# Editing a nanobody against a bacterial DUF5348 protein

The target is a bacterial DUF5348 domain-containing protein, possibly just one domain of it.

Target sequence: MLKEGYLFLNDGKRFAIDGYYWTCGDSIEIYDDGEWLKGRIEANNDGQYYATDGLWVIYLKEGLKVRAVD

Starting nanobody (VHH): QVQLQESGGGLVQAGESLRLSCAASGGTLSDYVMGWFRQAPGKEREFVASIMSDPPFTYAMDFVKGRFTISRDNSKNTLYLQMNSLKPEDTAVYYCAAGSNTRWRPRDSSYFYWGQGTQVTVSS

The two are predicted to dock like this:
């Protein structure tokens, strides 16, 4: 079941929405400028999470509109 | 305020090479996604290549892939575009741009600072 919401940091320091959280390697969709962008979660050397499909990059932060990928 | 100054454009023959430079002041290049765009007469400005420090990604569009290489020298705060095997269709004004390192897409709206452009003309 596809879940949609606004990202927050949960108690485990993972980016989450109600009922779902992401780790490295997980697929995510991020709403940006009128479009849903599908990418995969990765982390940089400082442990900061971003999403990318090899073309675009969006660092995760609280308040991003996202949805889980089925 | 980041200011960008392109140089190295000119007139060349097809098959030749040219290296563009983009010197930055008022900011550090590694804090931005740096990119090259180009605009040919009568066409929309188009994305060419980008370089990001973290993650350390470089990307070039298929129409220049294998011919153009983006690079930077952080000690000189300068971005480069090496253009090899130039073709007449590469004729354009080339723009250097600096954009968000946290929310980046290969389009004009991701870039905050722009140079004034340098003309590259490739004759057959």
């Amino acid at each position: 079941m596809l879940k949609e919401g606004y990202l927050f940091l949960n108690d485990g320091k993972r980016f989450a929405i109600d009922g779902y959280y992401w780790t490295c390697g997980d697929s995510i969709e991020i709403y940006d400028d009128g479009e849903w962008l599908k990418g995969r979660i990765e982390a940089n050397n400082d442990g900061q999470y971003y999403a990318t499909d090899g073309l675009w990059v969006i660092y995760l932060k609280e308040g991003l509109k996202v949805r889980a990928v089925d | 305020q980041v200011q960008l100054q392109e140089s190295g454009g000119g007139l060349v023959q097809a098959g030749e090479s040219l290296r563009l430079s983009c010197a930055a002041s008022g900011g550090t290049l590694s804090d931005y996604v740096m990119g090259w765009f180009r605009q040919a007469p009568g066409k929309e400005r188009e994305f060419v290549a980008s370089i990001m420090s973290d993650p350390p990604f470089t990307y070039a569009m298929d129409f220049v892939k294998g011919r153009f290489t983006i690079s930077r020298d952080n000690s000189k705060n300068t971005l480069y575009l090496q253009m090899n095997s130039l073709k007449p269709e590469d004729t354009a004004v080339y723009y250097c741009a600096a954009g968000s390192n946290t929310r980046w897409r290969p389009r004009d709206s991701s870039y905050f600072y722009w140079g004034q452009g340098t003309q590259v003309t490739v004759s057959s």

The site combines an acidic patch (Asp32, Asp33, Glu35), a largely hydrophobic stretch from Gly54 to Tyr59, and nearby Leu37, Asn44, Asp46 and Tyr50. Numbering is sequential along each chain, without an antibody scheme.

Nothing was measured in a lab: every structure and outcome here is a computer prediction. Each step edited the incumbent, the best design so far, and was compared with it. All edits are in the nanobody, where positions 52–59 lie in CDR2 and 101–107 in CDR3.

## Step 1: p.Asn101Leu/p.Arg105Asp

The pair ranked lower and was dropped. Binder Arg105 had formed salt bridges with target Asp32 and Glu35 and rested against Leu37 and Trp56, while binder Asn101 only grazed target Tyr59. The variant could not be placed reliably. Repulsion between the new aspartate and the acidic patch is a plausible cause, though Leu101 may have contributed.

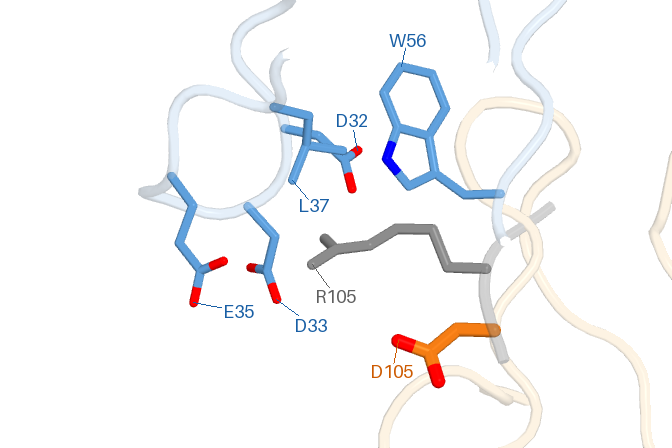
p.Arg105Asp near target Asp32, Glu35 and Trp56, with the old side chain gray, the new one orange and target residues blue. Here and below, any dashes link polar atoms that lie close in one sampled model; a bond that most other predictions lack is treated as absent in the text.

## Step 2: p.Met52Ile/p.Arg105Asn

The ranking hardly moved, so the starting design stayed. Binder Ile52 met target Val57 as methionine had. Binder Asn105 lost the salt bridges and only brushed target Asp32, Leu37 and Trp56. Apparently a neutral residue was tolerable here, at least alongside Ile52.

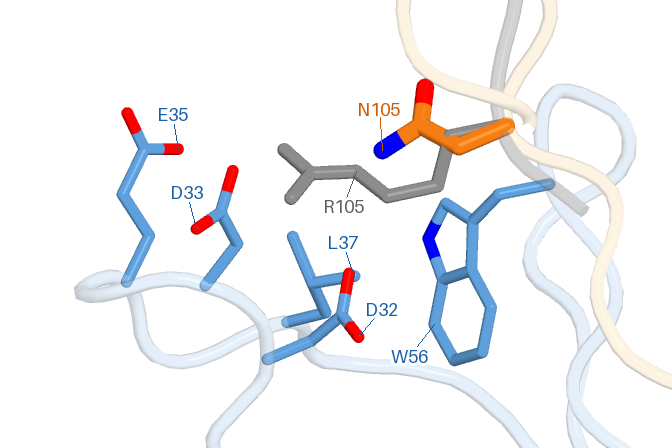
p.Arg105Asn near target Asp32, Glu35, Leu37 and Trp56.

## Step 3: p.Thr102Phe

This edit was predicted to improve binding and was kept. Both residues lay against target Tyr59 and made a backbone-to-backbone hydrogen bond with it. An aromatic ring may cover tyrosine better, but the contacts themselves did not change.

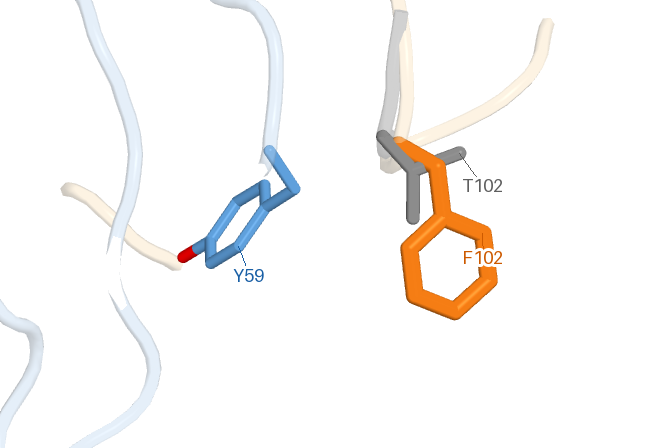
p.Thr102Phe beside target Tyr59.

## Step 4: p.Asn101Ser

The modelled interaction got weaker, and the edit was discarded. Serine, like asparagine, only skimmed target Tyr59, and binder Ser109 even gained a hydrogen bond to target Asp33. The contacts do not explain the loss.

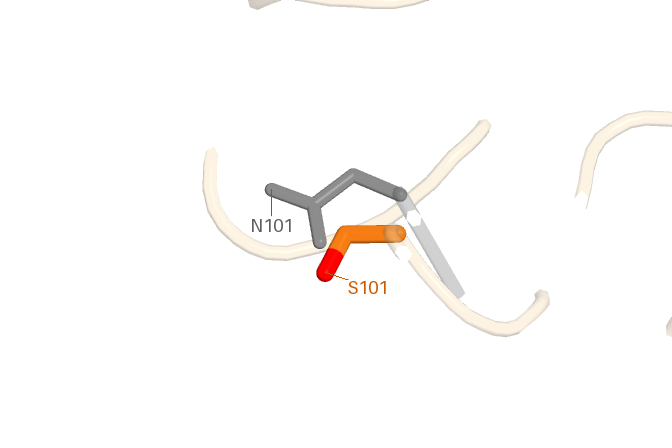
p.Asn101Ser, with no target residue close enough to be drawn.

## Step 5: p.Phe102His

Histidine ranked lower, so phenylalanine stayed. The contact with target Tyr59 gave way to an uncertain binding pose. Polarity alone is a poor explanation, since threonine had held that contact.

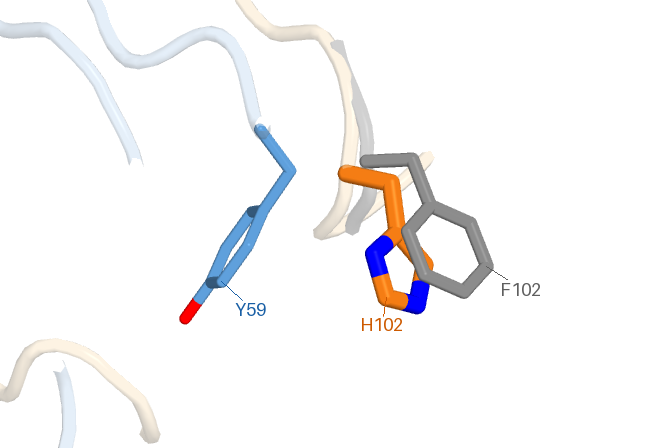
p.Phe102His beside target Tyr59.

## Step 6: p.Arg103Lys/p.Trp104Leu

This variant ranked far higher and became the incumbent. Binder Lys103 kept the salt bridge to target Asp32 and also leaned on that residue and Ile58. Binder Leu104 gave up tryptophan's contacts with target Leu55 and Trp56 but retained the backbone hydrogen bond to Val57.

In CDR2, Met52 now reached target Tyr59, and Phe57 reached target Gly54 and Leu55. Removing bulk may have let the loops settle better, although this step could not separate the two edits.

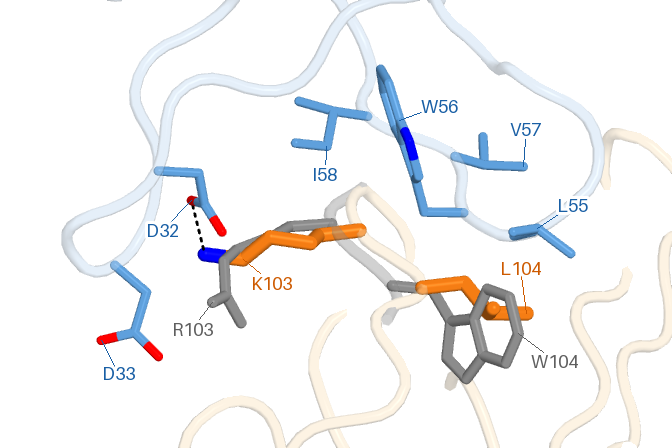
p.Arg103Lys/p.Trp104Leu near target Asp32 and Leu55 through Ile58.

## Step 7: p.Asp54Glu/p.Phe57Ile/p.Lys103Ser

Together these were predicted to impair binding severely and were rejected. Binder Glu54 lost aspartate's hydrogen bond to target Asn44, though it also escaped the like charge of Asp46. Binder Ile57 only just reached target Val57, where phenylalanine had covered Gly54, Leu55 and Val57. Binder Ser103 still met target Ile58 but could form no salt bridge with Asp32. Any of these losses could have mattered.

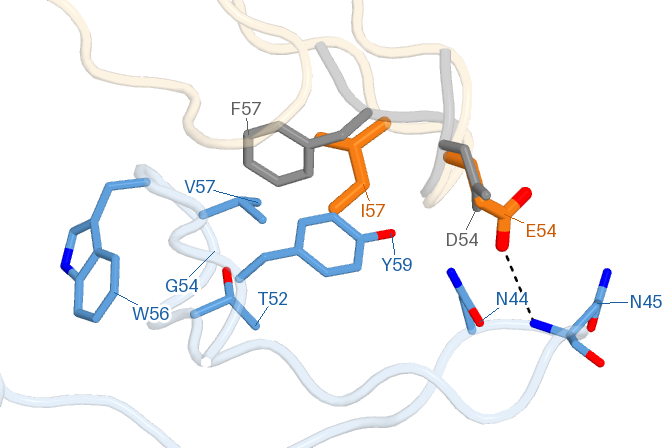
p.Asp54Glu/p.Phe57Ile near target Asn44, Gly54, Val57 and Tyr59.

## Step 8: p.Tyr59Phe/p.Asn101Pro/p.Arg107Lys

By the model, this variant was more likely to bind, and all three edits were carried forward. Binder Phe59 kept tyrosine's contact with target Leu55, and binder Pro101 remained at the fringe of target Tyr59. Binder Lys107 preserved the salt bridges to target Asp33 and Glu35 and added a hydrogen bond to the Asp33 backbone. That bond, or a loop stiffened by proline, might explain the gain.

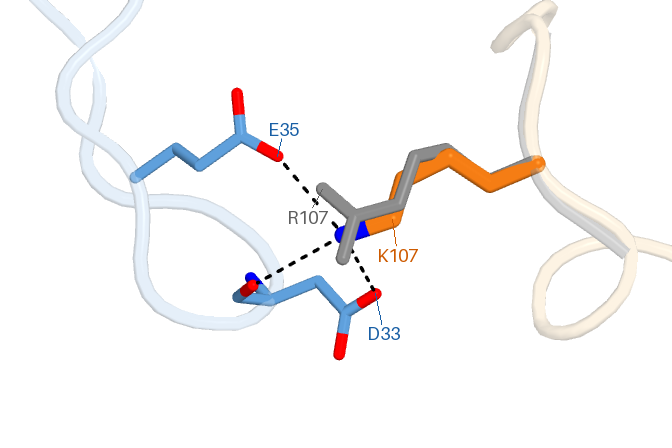
p.Arg107Lys beside target Asp33 and Glu35.

## Step 9: p.Phe102Pro/p.Leu104Gly/p.Arg105Tyr

The combination ranked far lower and was dropped. Binder residues 102 and 104 had bonded to the backbone of target Tyr59 and Val57, and 105 had paired with Asp32 and Glu35. No dependable pose remained. Proline lacks a backbone NH, glycine loosens a loop and tyrosine has no positive charge, so each is a suspect.

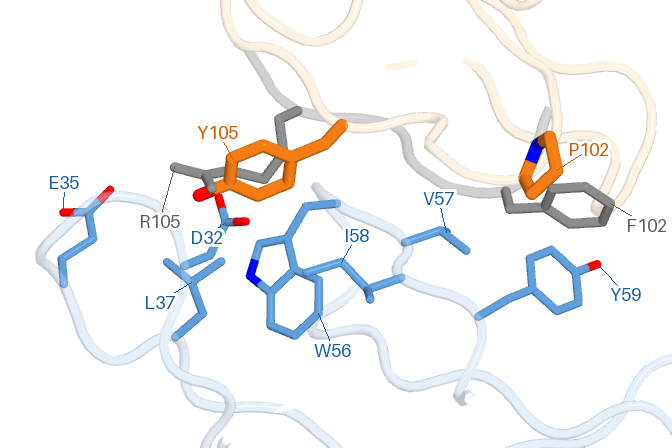
p.Phe102Pro/p.Arg105Tyr near target Asp32, Glu35, Trp56 and Tyr59.

## Step 10: p.Arg105Lys/p.Lys107Val

These edits were predicted to be harmful and were not kept. Binder Lys105 held the salt bridges to target Asp32 and Glu35 but lost Trp56. Binder Val107 made no lasting contact where lysine had engaged target Asp33 and Glu35. Less positive charge facing the acidic patch is one likely reason.

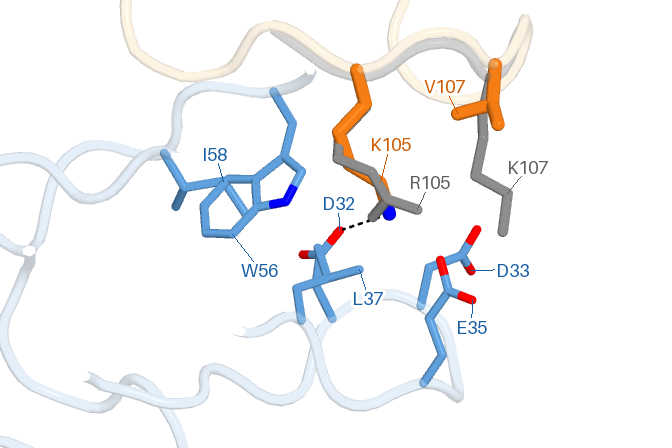
p.Arg105Lys/p.Lys107Val near target Asp32, Asp33, Glu35 and Trp56.

## Step 11: p.Leu104Trp

The modelled interaction became much weaker, so leucine stayed. Tryptophan kept the backbone bond to target Val57 and added side-chain contact there, while binder Phe57 lost target Gly54. Perhaps the large ring hindered the fit of CDR2. This lone reversal suggests that Leu104 supplied much of the gain in step 6.

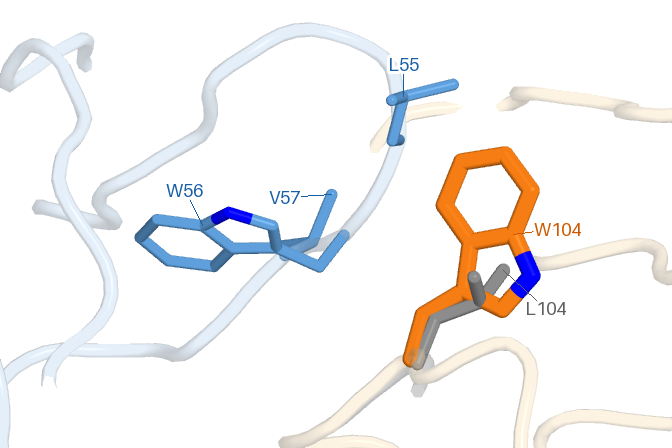
p.Leu104Trp beside target Leu55, Trp56 and Val57.

## Step 12: p.Phe59Tyr/p.Leu104Phe

The incumbent held, as this pair ranked lower. Binder residue 59 touched target Leu55 either way. Binder Phe104 kept the backbone bond and added contacts with target Leu55, Trp56 and Val57. The result fits a dislike of aromatic bulk at 104, though the other edit was not ruled out.

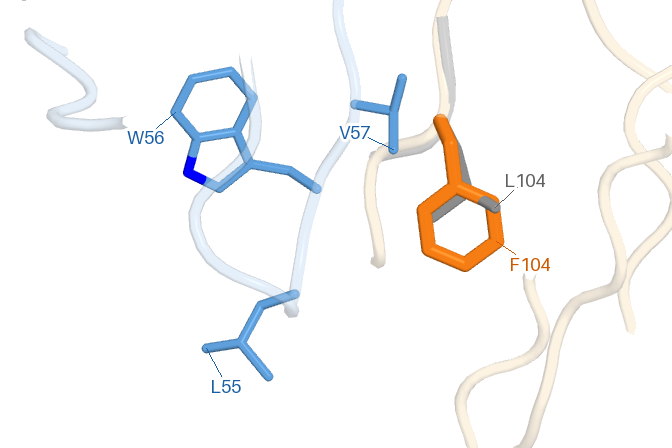
p.Leu104Phe beside target Leu55, Trp56 and Val57.

## Step 13: p.Pro106Tyr/p.Lys107His

The model made this variant far less likely to bind, and it was set aside. Binder Pro106 had lightly touched target Leu55, whereas tyrosine found no steady partner. Binder His107, usually uncharged, traded lysine's bonds with target Asp33 and Glu35 for a hydrogen bond to Glu35. Lost charge, lost proline rigidity or both may be responsible.

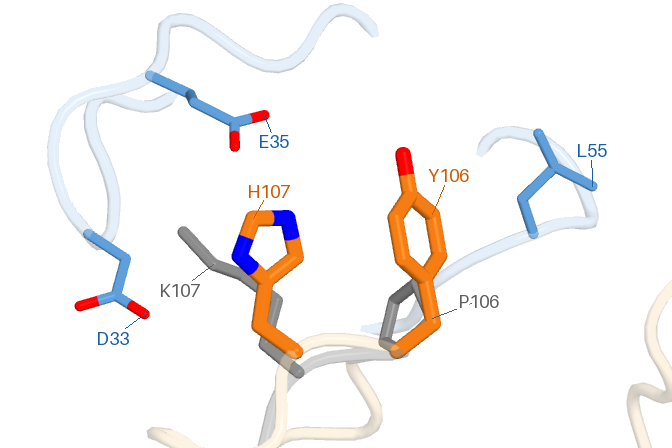
p.Pro106Tyr/p.Lys107His near target Asp33, Glu35 and Leu55.

## Step 14: p.Phe102Thr/p.Lys107Arg

These reversals were predicted to be harmless, but without a gain they were not adopted. Binder Thr102 engaged target Tyr59 as phenylalanine had. Binder Arg107 lost target Asp33 but kept the salt bridge to Glu35, suggesting that either basic residue could serve.

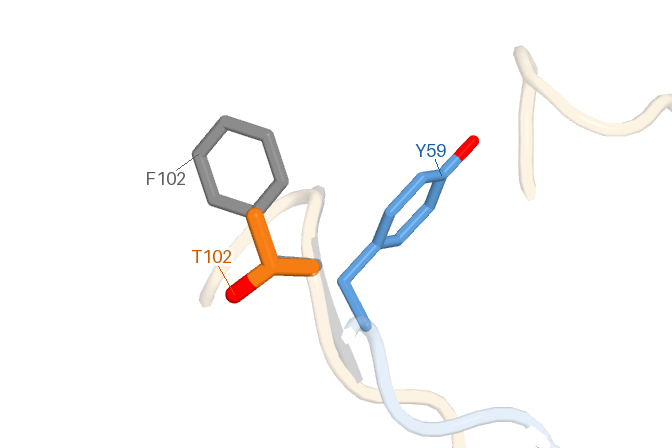
p.Phe102Thr beside target Tyr59, in the variant also carrying p.Lys107Arg.

## Step 15: p.Phe102Thr

Alone, this edit also ranked about level, and the incumbent stayed. The backbone bond and side-chain contact with target Tyr59 persisted. Phenylalanine's advantage in step 3 evidently depended on the surrounding sequence.

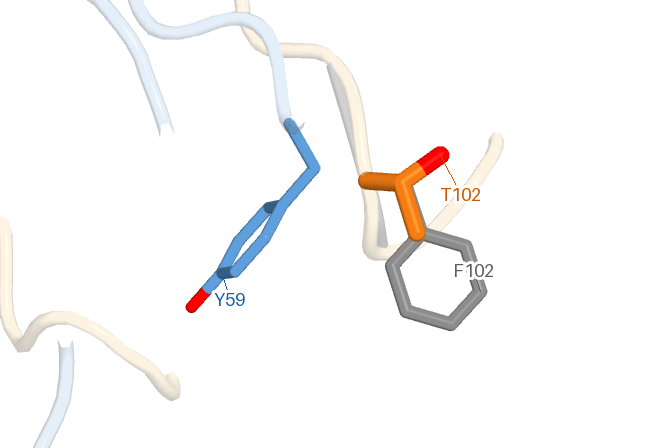
p.Phe102Thr beside target Tyr59.

## Step 16: p.Pro55Ala/p.Leu104Ser

The pair was predicted to impair binding and was discarded. Binder Pro55 had nestled against target Tyr50, Val57 and Tyr59. Alanine met target Asn44 and Tyr50 and took over the backbone bond to Tyr59 from binder Asp54, while binder Phe57 lost target Gly54 and Val57. Binder Ser104 kept its backbone bond. The shift in CDR2 may have been costly, but neither edit was tested alone.

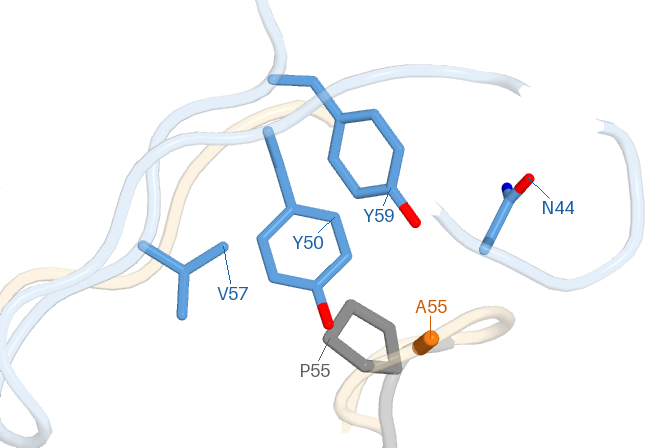
p.Pro55Ala near target Asn44, Tyr50, Val57 and Tyr59.

## Step 17: p.Phe57Tyr/p.Phe59Leu/p.Phe102Tyr

The modelled interaction was essentially unchanged, and so the incumbent remained. Binder Tyr57 kept its contacts with target Gly54 and Val57 and added a hydrogen bond to the Gly54 backbone. Binder Leu59 still met target Leu55, and binder Tyr102 still engaged target Tyr59. These conservative swaps seem to have preserved the fit.

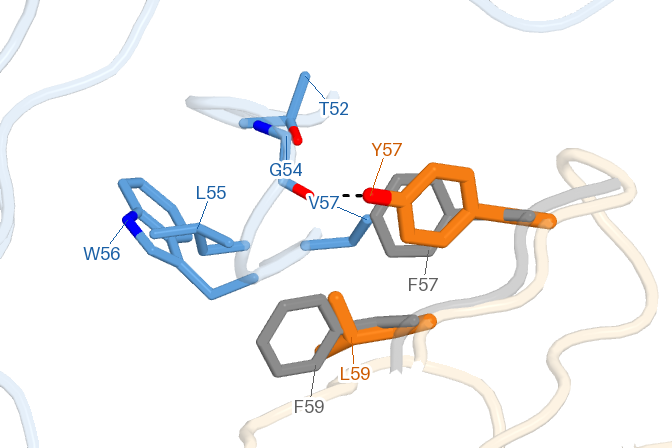
p.Phe57Tyr/p.Phe59Leu near target Gly54, Leu55 and Val57.

## Step 18: p.Phe57Tyr

This edit was predicted to be neutral and was not retained. The ring's contacts persisted and the hydrogen bond to target Gly54 reappeared, perhaps only repaying the cost of taking a hydroxyl out of water.

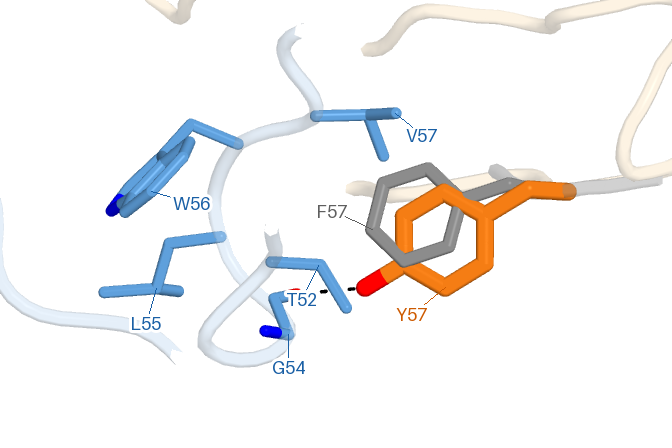
p.Phe57Tyr near target Gly54 and Val57.

## The resulting design

The best design came from step 8 and carried p.Tyr59Phe/p.Asn101Pro/p.Thr102Phe/p.Arg103Lys/p.Trp104Leu/p.Arg107Lys. It ranked far higher than the start, with a confidently predicted interface.

Final sequence: QVQLQESGGGLVQAGESLRLSCAASGGTLSDYVMGWFRQAPGKEREFVASIMSDPPFTFAMDFVKGRFTISRDNSKNTLYLQMNSLKPEDTAVYYCAAGSPFKLRPKDSSYFYWGQGTQVTVSS

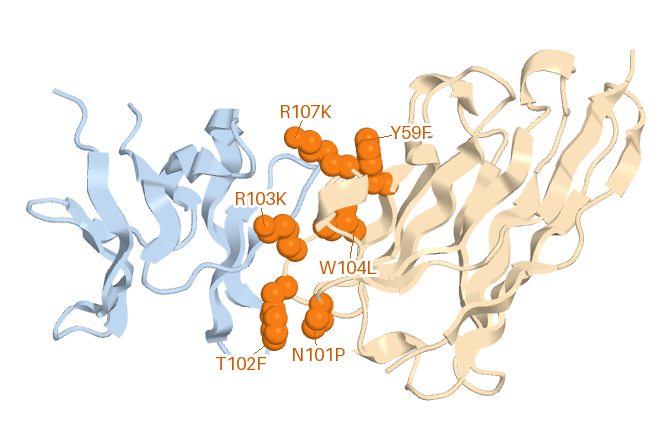
The final complex, with the target pale blue, the binder pale orange and side chains that differ from the start as orange spheres.

## What this target wants from a binder

The predictions favor a CDR3 that bonds to the target's backbone at Val57 and Tyr59 through binder positions 104 and 102. Leucine at 104 was the clearest preference, outranking tryptophan despite touching less. Position 102 accepted phenylalanine, threonine or tyrosine in the later designs.

They also favor basic residues at binder 103, 105 and 107, facing target Asp32, Asp33 and Glu35. Lysine or arginine served at 107, and the charge at 105 was dispensable in one early variant.

In CDR2, the favored arrangement has Asp54 bonding to target Asn44, Pro55 against target Tyr50, and phenylalanine or tyrosine at 57 over target Gly54 and Val57. Hydrophobic residues at binder 52 and 59 cover target Val57 and Leu55, respectively.

The predictions argue against tryptophan at 104, histidine at 102 and serine at 101. On evidence from combined edits only, they also discourage phenylalanine at 104, an acid at 105, an uncharged residue at 103 or 107, proline or glycine in the backbone-bonded stretch, and replacing binder Pro55 or Pro106.